Engineer: The target is large ribosomal subunit protein uL22 from Alkaliphilus metalliredigens.

Target sequence: MEARAIAKFVRIAPRKVKIVVDLVRGKQVDEALAILKHTPKGASPVVIKLIQSAVANAENNHEMDREQLFVSEVYANQGPTMKRFRPRAMGRATTIRKRTSHIGIVVKEK

Starting minibinder sequence: PDEDLSPEERYRREYEFDQLAREMLRYIKEFHREFVLGGGGESPAAGVDIDDFSEDEYDDAEDFNEFLNDLAALMSPEEAAAFRRMLRRFQ

Computed backbone of the complex, before any changes:
Amino acid sequence: MEARAIAKFVRIAPRKVKIVVDLVRGKQVDEALAILKHTPKGASPVVIKLIQSAVANAENNHEMDREQLFVSEVYANQGPTMKRFRPRAMGRATTIRKRTSHIGIVVKEK
Amino acid sequence: PDEDLSPEERYRREYEFDQLAREMLRYIKEFHREFVLGGGGESPAAGVDIDDFSEDEYDDAEDFNEFLNDLAALMSPEEAAAFRRMLRRFQ
Repeated sequence: MEARAIAKFVRIAPRKVKIVVDLVRGKQVDEALAILKHTPKGASPVVIKLIQSAVANAENNHEMDREQLFVSEVYANQGPTMKRFRPRAMGRATTIRKRTSHIGIVVKEK
Repeated sequence: PDEDLSPEERYRREYEFDQLAREMLRYIKEFHREFVLGGGGESPAAGVDIDDFSEDEYDDAEDFNEFLNDLAALMSPEEAAAFRRMLRRFQ
């Protein structure tokens, strides 16, 4: 039995997200939250919200015990590359590329 | 190889790149304000909201170099030459 959460179109490059999520894969959810609170990266607040969402889903939908929940899966997939600049002037020289991610988490009871 | 490293070791190695990119962005934002905007603001680069960019939006050095090239392409030849001269400090 499991609970999930997903964040789409996050303005953080997938490799940057992977570095952060690898720190918490397999951890109990409260331990994961503590690690992330002390990890000064842009992805940390996003993953914190995802864990909290997945835990809420687990507690509300499946009556799971928070103390038994652990991060069973966490992943970052490449989202679309955004184009951030569109001046009135011409051409391809008018775009600056930015990476995005789709981030997912799954929690399970031990 | 990177896959032999613990997650904590990978985080530490990435930390140095992140700090360098963040420092470069600080100089780039100052360059944009002083040289691009302060130089009359005629090139397309003057229309860039440079404060909306962070090192988090780029995977690695290659990806960050693509950003630098994209930005330079919006600059006048004079601006681009000064920009590349400024960037040489980070070699």

Analyst: All structures and binding outcomes discussed here are computed predictions, not measurements.

Engineer: What does D63I, in the binder's second helix, do?

Analyst: It ranks far lower than the starting sequence. D63 lies against target R99 and forms a salt bridge with it, whereas the isoleucine variant cannot be placed reliably on the target. Removing the arginine's charged partner is the likely cause.

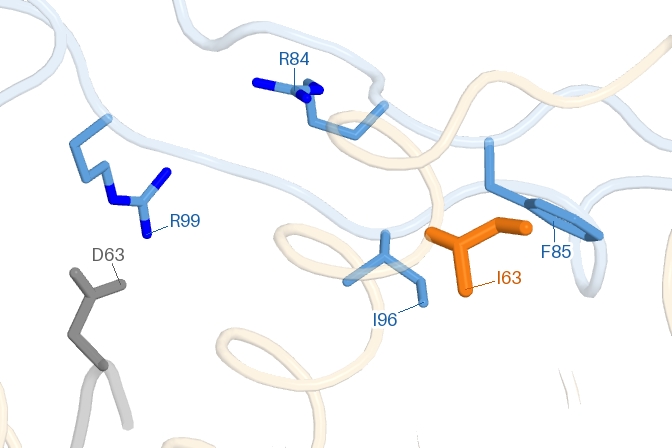
D63I overlaid on the earlier design's pose near target R84, F85, I96 and R99, with the old side chain gray, the new one orange and target residues blue. Throughout, dashed lines are the polar contacts of just the one model drawn; a bond that most other predictions lack is treated as absent in the text.

Engineer: How about F53Y, in the binder's long loop?

Analyst: Predicted affinity is essentially unchanged. Either ring rests against target I96 and K98, and the hydroxyl adds no contact. Binder E66 loses its salt bridge to target R99 at no evident cost. The parent sequence, our running best, keeps F53.

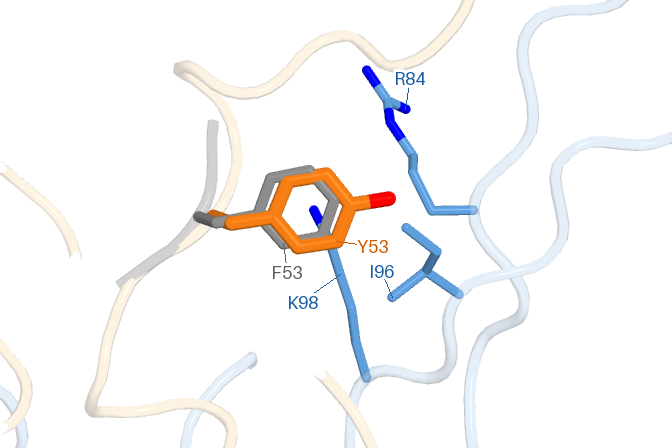
F53Y beside target R84, I96 and K98.

Engineer: And R10H, in the first helix?

Analyst: That is expected to reduce affinity. R10 forms a salt bridge with target D22, and with histidine the binding arrangement becomes uncertain. Being shorter and mostly neutral, histidine may be a poor neighbor for that acid.

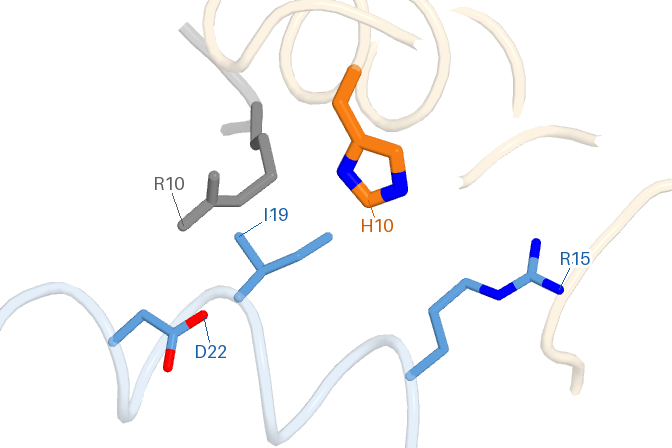
R10H with target R15, I19 and D22.

Engineer: What happens with D63Y?

Analyst: It is predicted to bind more weakly, and no dependable arrangement emerges. Tyrosine, like isoleucine, cannot supply the salt bridge to target R99, so both mutations suggest that this position needs its negative charge.

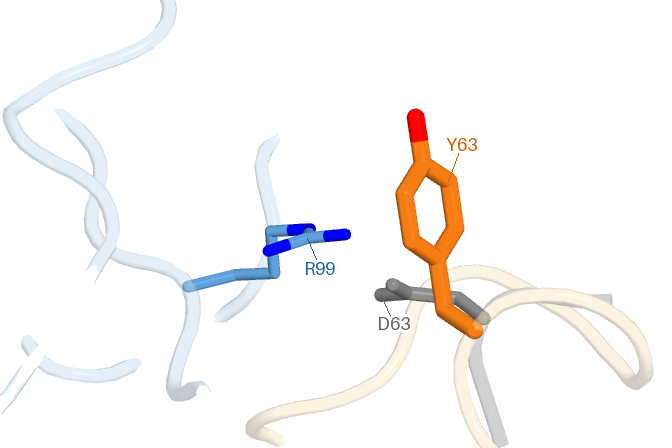
D63Y and target R99.

Engineer: How does D18Q fare in the first helix?

Analyst: It is a predicted loss. D18 touches target K16 and pairs with the charges of K16 and K41. The variant's placement is unclear, but a neutral amide plausibly serves these lysines less well than a carboxylate.

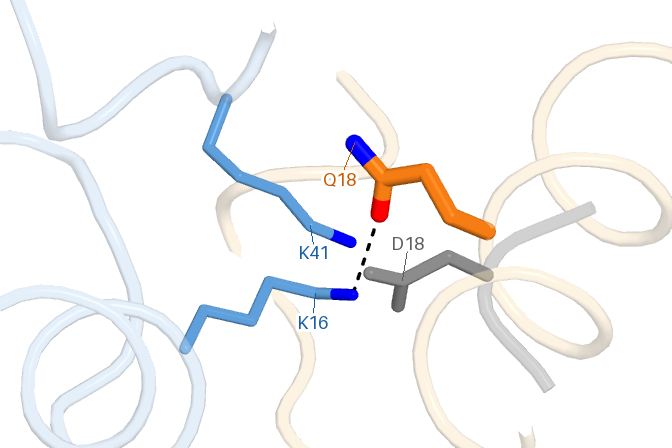
D18Q near target K16 and K41.

Engineer: What about Y11M, on the same helix?

Analyst: This mutation is predicted to destabilize the complex. Y11 spreads across target I19, L23, T39 and K41, while the methionine variant has no trustworthy fit. A narrow, flexible chain probably cannot cover the surface that the ring does. The starting design remains the parent sequence.

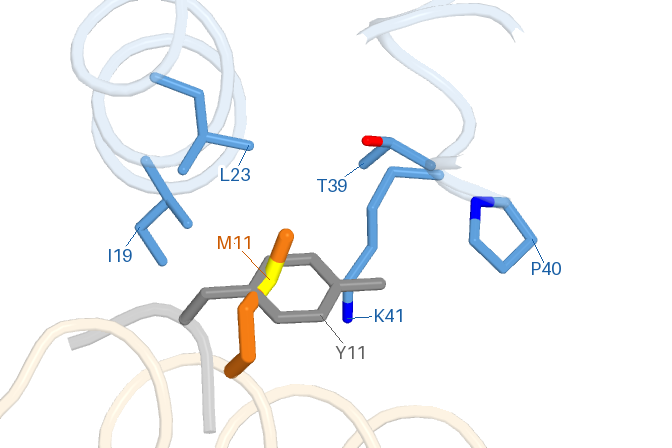
Y11M among target I19, L23, T39, P40 and K41.

Engineer: And E14M, a helical turn along?

Analyst: It is expected to enhance affinity, and it joins the parent sequence. E14 touches target I19, while M14 lies against both I19 and K16. A nonpolar side chain likely suits the isoleucine and the lysine's carbon stem better than an acid does. Binder R10 also gains contact with target I19, and binder Y11 with target V20. However, binder D18 stops packing against K16, and binder R22 approaches the similarly charged target K41.

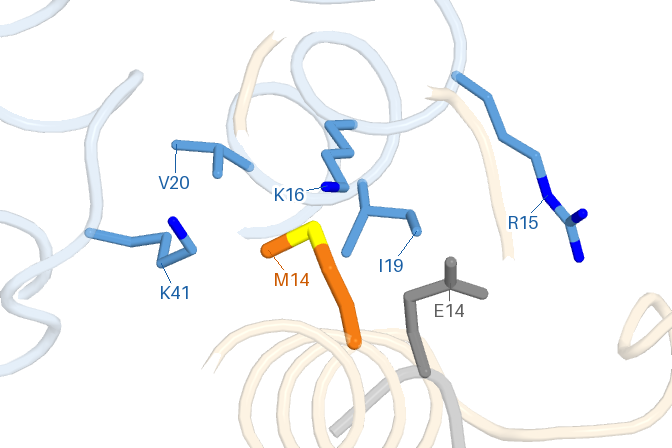
E14M with target R15, K16, I19, V20 and K41.

Engineer: What does E55V do in the long loop?

Analyst: It ranks higher and is carried forward. Both residues hydrogen bond to target K16 through the binder backbone, so that contact doesn't explain the gain. Binder R22 no longer sits close to target K41, which may ease repulsion, although binder F17 and F53 lose contact with target K16 and R84, respectively.

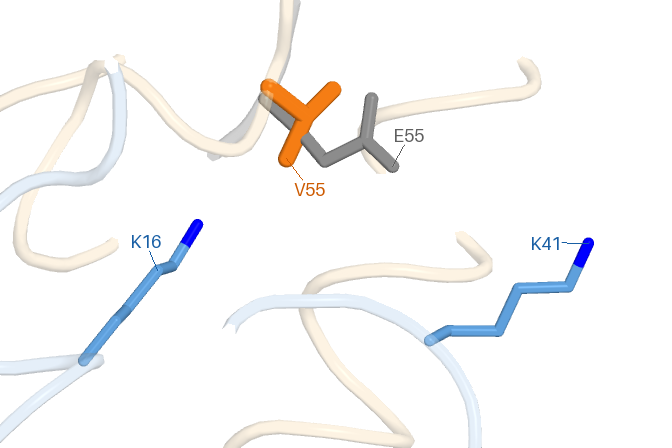
E55V near target K16 and K41.

Engineer: This round pairs F53Y with D70N, in the second helix. What is the result?

Analyst: A predicted gain, and both enter the parent sequence. Y53 keeps the ring's contacts with target I96 and K98. Position 70 trades a salt bridge to target R97 for packing against T94 and T95 and a hydrogen bond to the T95 backbone, a role that suits an amide. Meanwhile, binder R10 leaves target I19, and binder V48 and L74 leave target I96. The earlier neutral result for F53Y hints at D70N, but D70N never appears alone, so the credit stays with the pair.

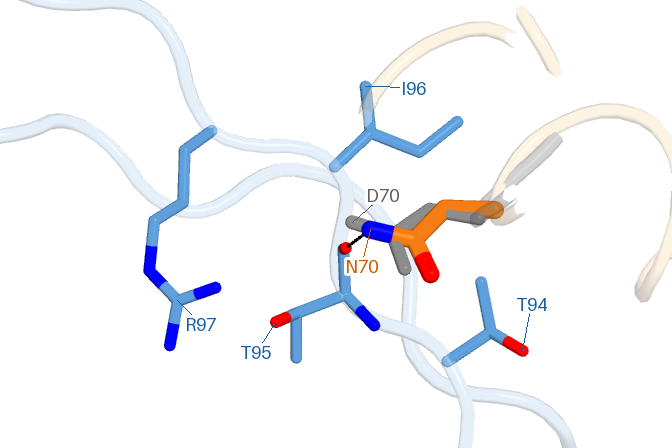
D70N alongside target T94, T95, I96 and R97.

Engineer: How do the loop mutations D52T and D56M fare together?

Analyst: They are predicted to bind much more weakly. D52 forms salt bridges with target R11 and K98, whereas T52 holds no lasting contact. D56 rests on target I12 and bonds backbone to backbone with A13, but M56 only grazes I96. Binder E57 also loses its salt bridge to target K98. The loop appears to lose its anchoring, though neither mutation can be singled out.

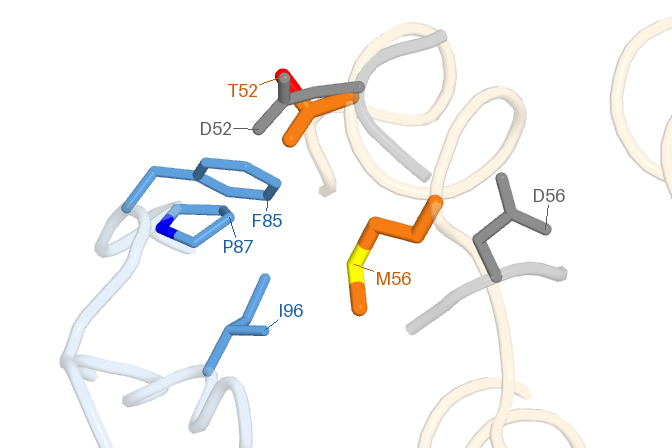
D56M and D52T, with the old binder overlaid on the new pose and target F85, P87 and I96 drawn.

Engineer: What about Y53T?

Analyst: It ranks about level, so Y53 stays. Threonine gives up target I96 but still touches K98 and adds a hydrogen bond to it. Binder L74 regains I96, while binder E57 loses its K98 salt bridge and binder Y58 its packing against target R97. These exchanges may balance out, and a ring seems optional here.

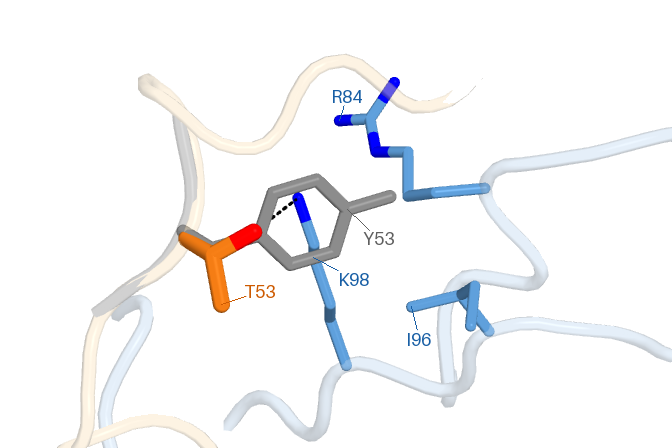
Y53T beside target R84, I96 and K98.

Engineer: And S76T, in the loop after the second helix?

Analyst: No real change in affinity is expected. Neither serine nor threonine engages the target consistently, and the parent sequence keeps S76.

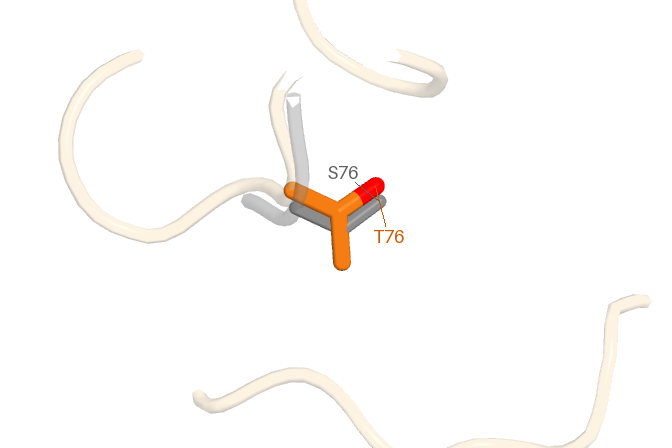
S76T, with no target residue near enough to draw.

Engineer: What does E66W do in the second helix?

Analyst: Predicted stability of the complex stays about the same, and the mutation is not kept. In the parent sequence E66 forms a salt bridge with target R97. Tryptophan lies against that arginine instead, and binder L74 picks up target I96. The added packing may compensate for the missing charge pair.

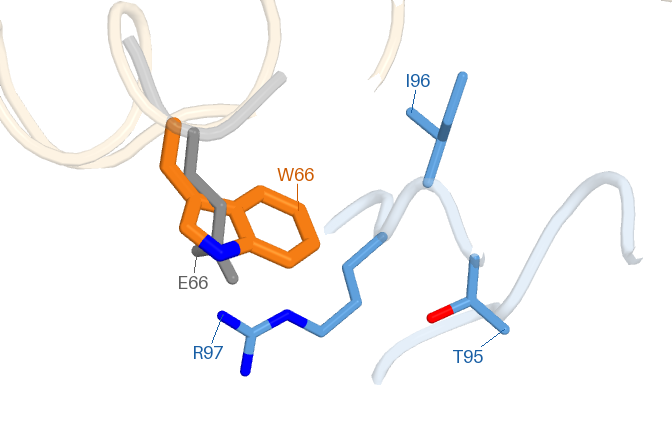
E66W with target T95, I96 and R97.

Engineer: How about H32F, in the first helix, with V55P in the loop?

Analyst: Together they rank lower. Position 32 has no persistent target contact either way, and P55 retains the backbone hydrogen bond to target K16. Binder E66 loses its salt bridge to target R97 and binder L74 gains target I96, but both shifts are tolerated with E66W. The contacts leave this result unexplained. Proline could strain the loop, or F32 could affect the fold.

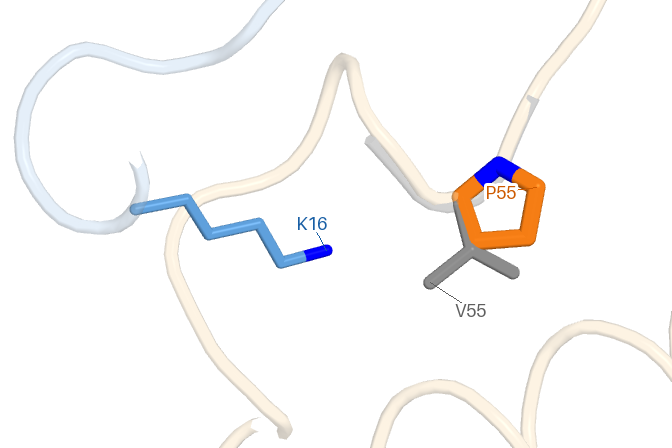
V55P next to target K16.

Engineer: What happens with the loop neighbors Y58F and D59W?

Analyst: A large predicted loss. F58 keeps its backbone bond to target K16 but loses tyrosine's packing against R97 and its hydrogen bond to that residue's backbone. W59 lies against target P14, R15 and R99, without aspartate's bond to the R15 backbone or its salt bridge to R99. Binder E57 also loses its backbone pairing with R99. Extra bulk seems a poor substitute for these directional bonds, though each mutation's share is unknown.

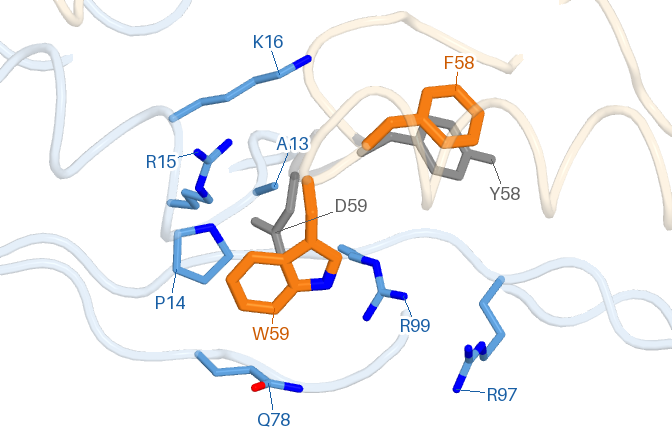
D59W and Y58F among target A13, P14, R15, K16, R97 and R99.

Engineer: And R10K, back in the first helix?

Analyst: It is predicted to bind about as tightly, and R10 stays. Lysine rests against target I19 and drops the salt bridge to D22, so that bridge appears dispensable. Given the loss with histidine, a long, positively charged side chain may be what matters.

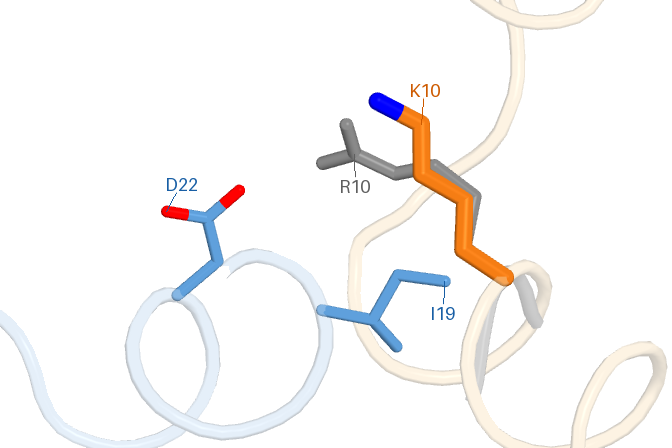
R10K near target I19 and D22.

Engineer: What about Y58E?

Analyst: That is expected to reduce affinity sharply. The backbone bond to target K16 survives, but the packing and hydrogen bond with target R97 disappear, as they do with F58. Binder Y53, D59 and D63 lose packing against target K98, A13 and R99, respectively. New first-helix contacts with target T39 and K41 apparently don't compensate. Tyrosine's ring and hydroxyl probably help seat the whole loop.

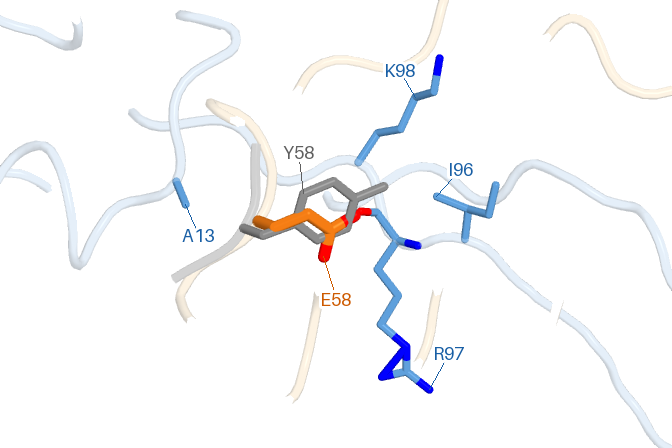
Y58E with target A13, I96, R97 and K98.

Engineer: How does L74M fare in the second helix?

Analyst: Its rank is about the same, so it is not adopted. Methionine keeps leucine's contacts with target F85 and T94 and also reaches I96. Binder P44 gains target P87, while binder N70 loses packing against target T95. Either hydrophobic side chain seems to serve.

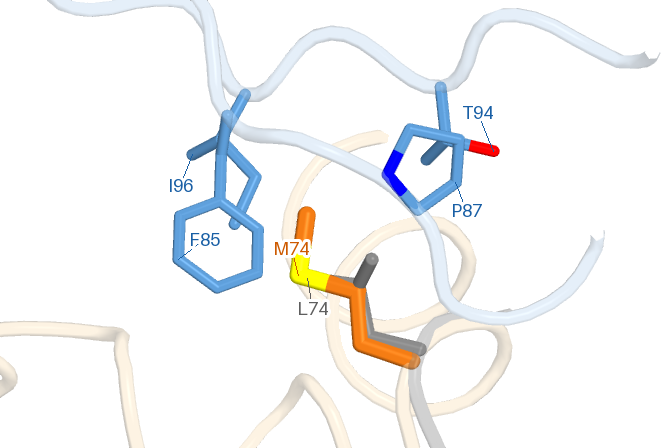
L74M beside target F85, P87, T94 and I96.

Engineer: Which design is best overall?

Analyst: The one carrying E14M, F53Y, E55V and D70N. It ranks far higher than the start, and its interface is predicted with confidence.

Its sequence: PDEDLSPEERYRRMYEFDQLAREMLRYIKEFHREFVLGGGGESPAAGVDIDDYSVDEYDDAEDFNEFLNNLAALMSPEEAAAFRRMLRRFQ

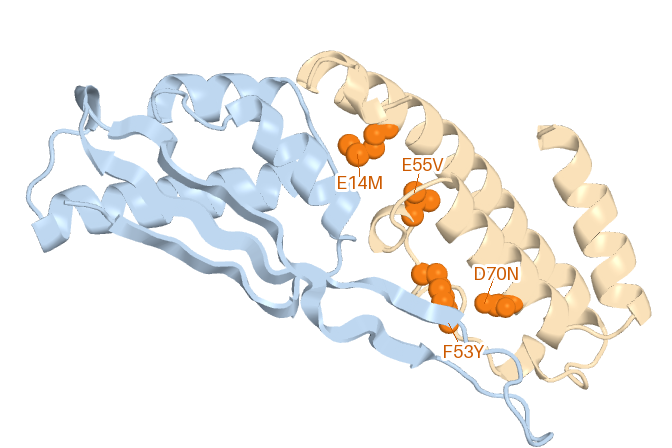
The whole final complex, with the target pale blue, the binder pale orange and side chains that differ from the start as orange spheres.

Engineer: So what does this target want from a binder?

Analyst: The predictions favor acids facing its basic residues, with nonpolar packing on either side. In the binder's first helix, that means a broad ring at Y11 over target I19, V20 and L23, a nonpolar M14 against target K16 and I19, an acid at 18 for K16, and a long, basic residue at 10.

In the binder's loop, they favor Y58 against target R97, valine at 55, and backbone pairing from D56 and E57 to target A13 and R99. Binder D52 and D59 complement target R11, K98 and R99, although the evidence for D52, D56 and D59 comes only from paired mutations.

In the second helix, they favor D63 opposite target R99, N70 along target T94 and T95 (assessed together with Y53), and a hydrophobic residue at 74 beside target F85. Binder positions 53, 66 and 76 allow some variation. The changes to avoid, by these predictions, are removing the charge at 18 or 63, replacing the tyrosines at 11 or 58, and trading the loop's polar anchors for hydrophobic bulk.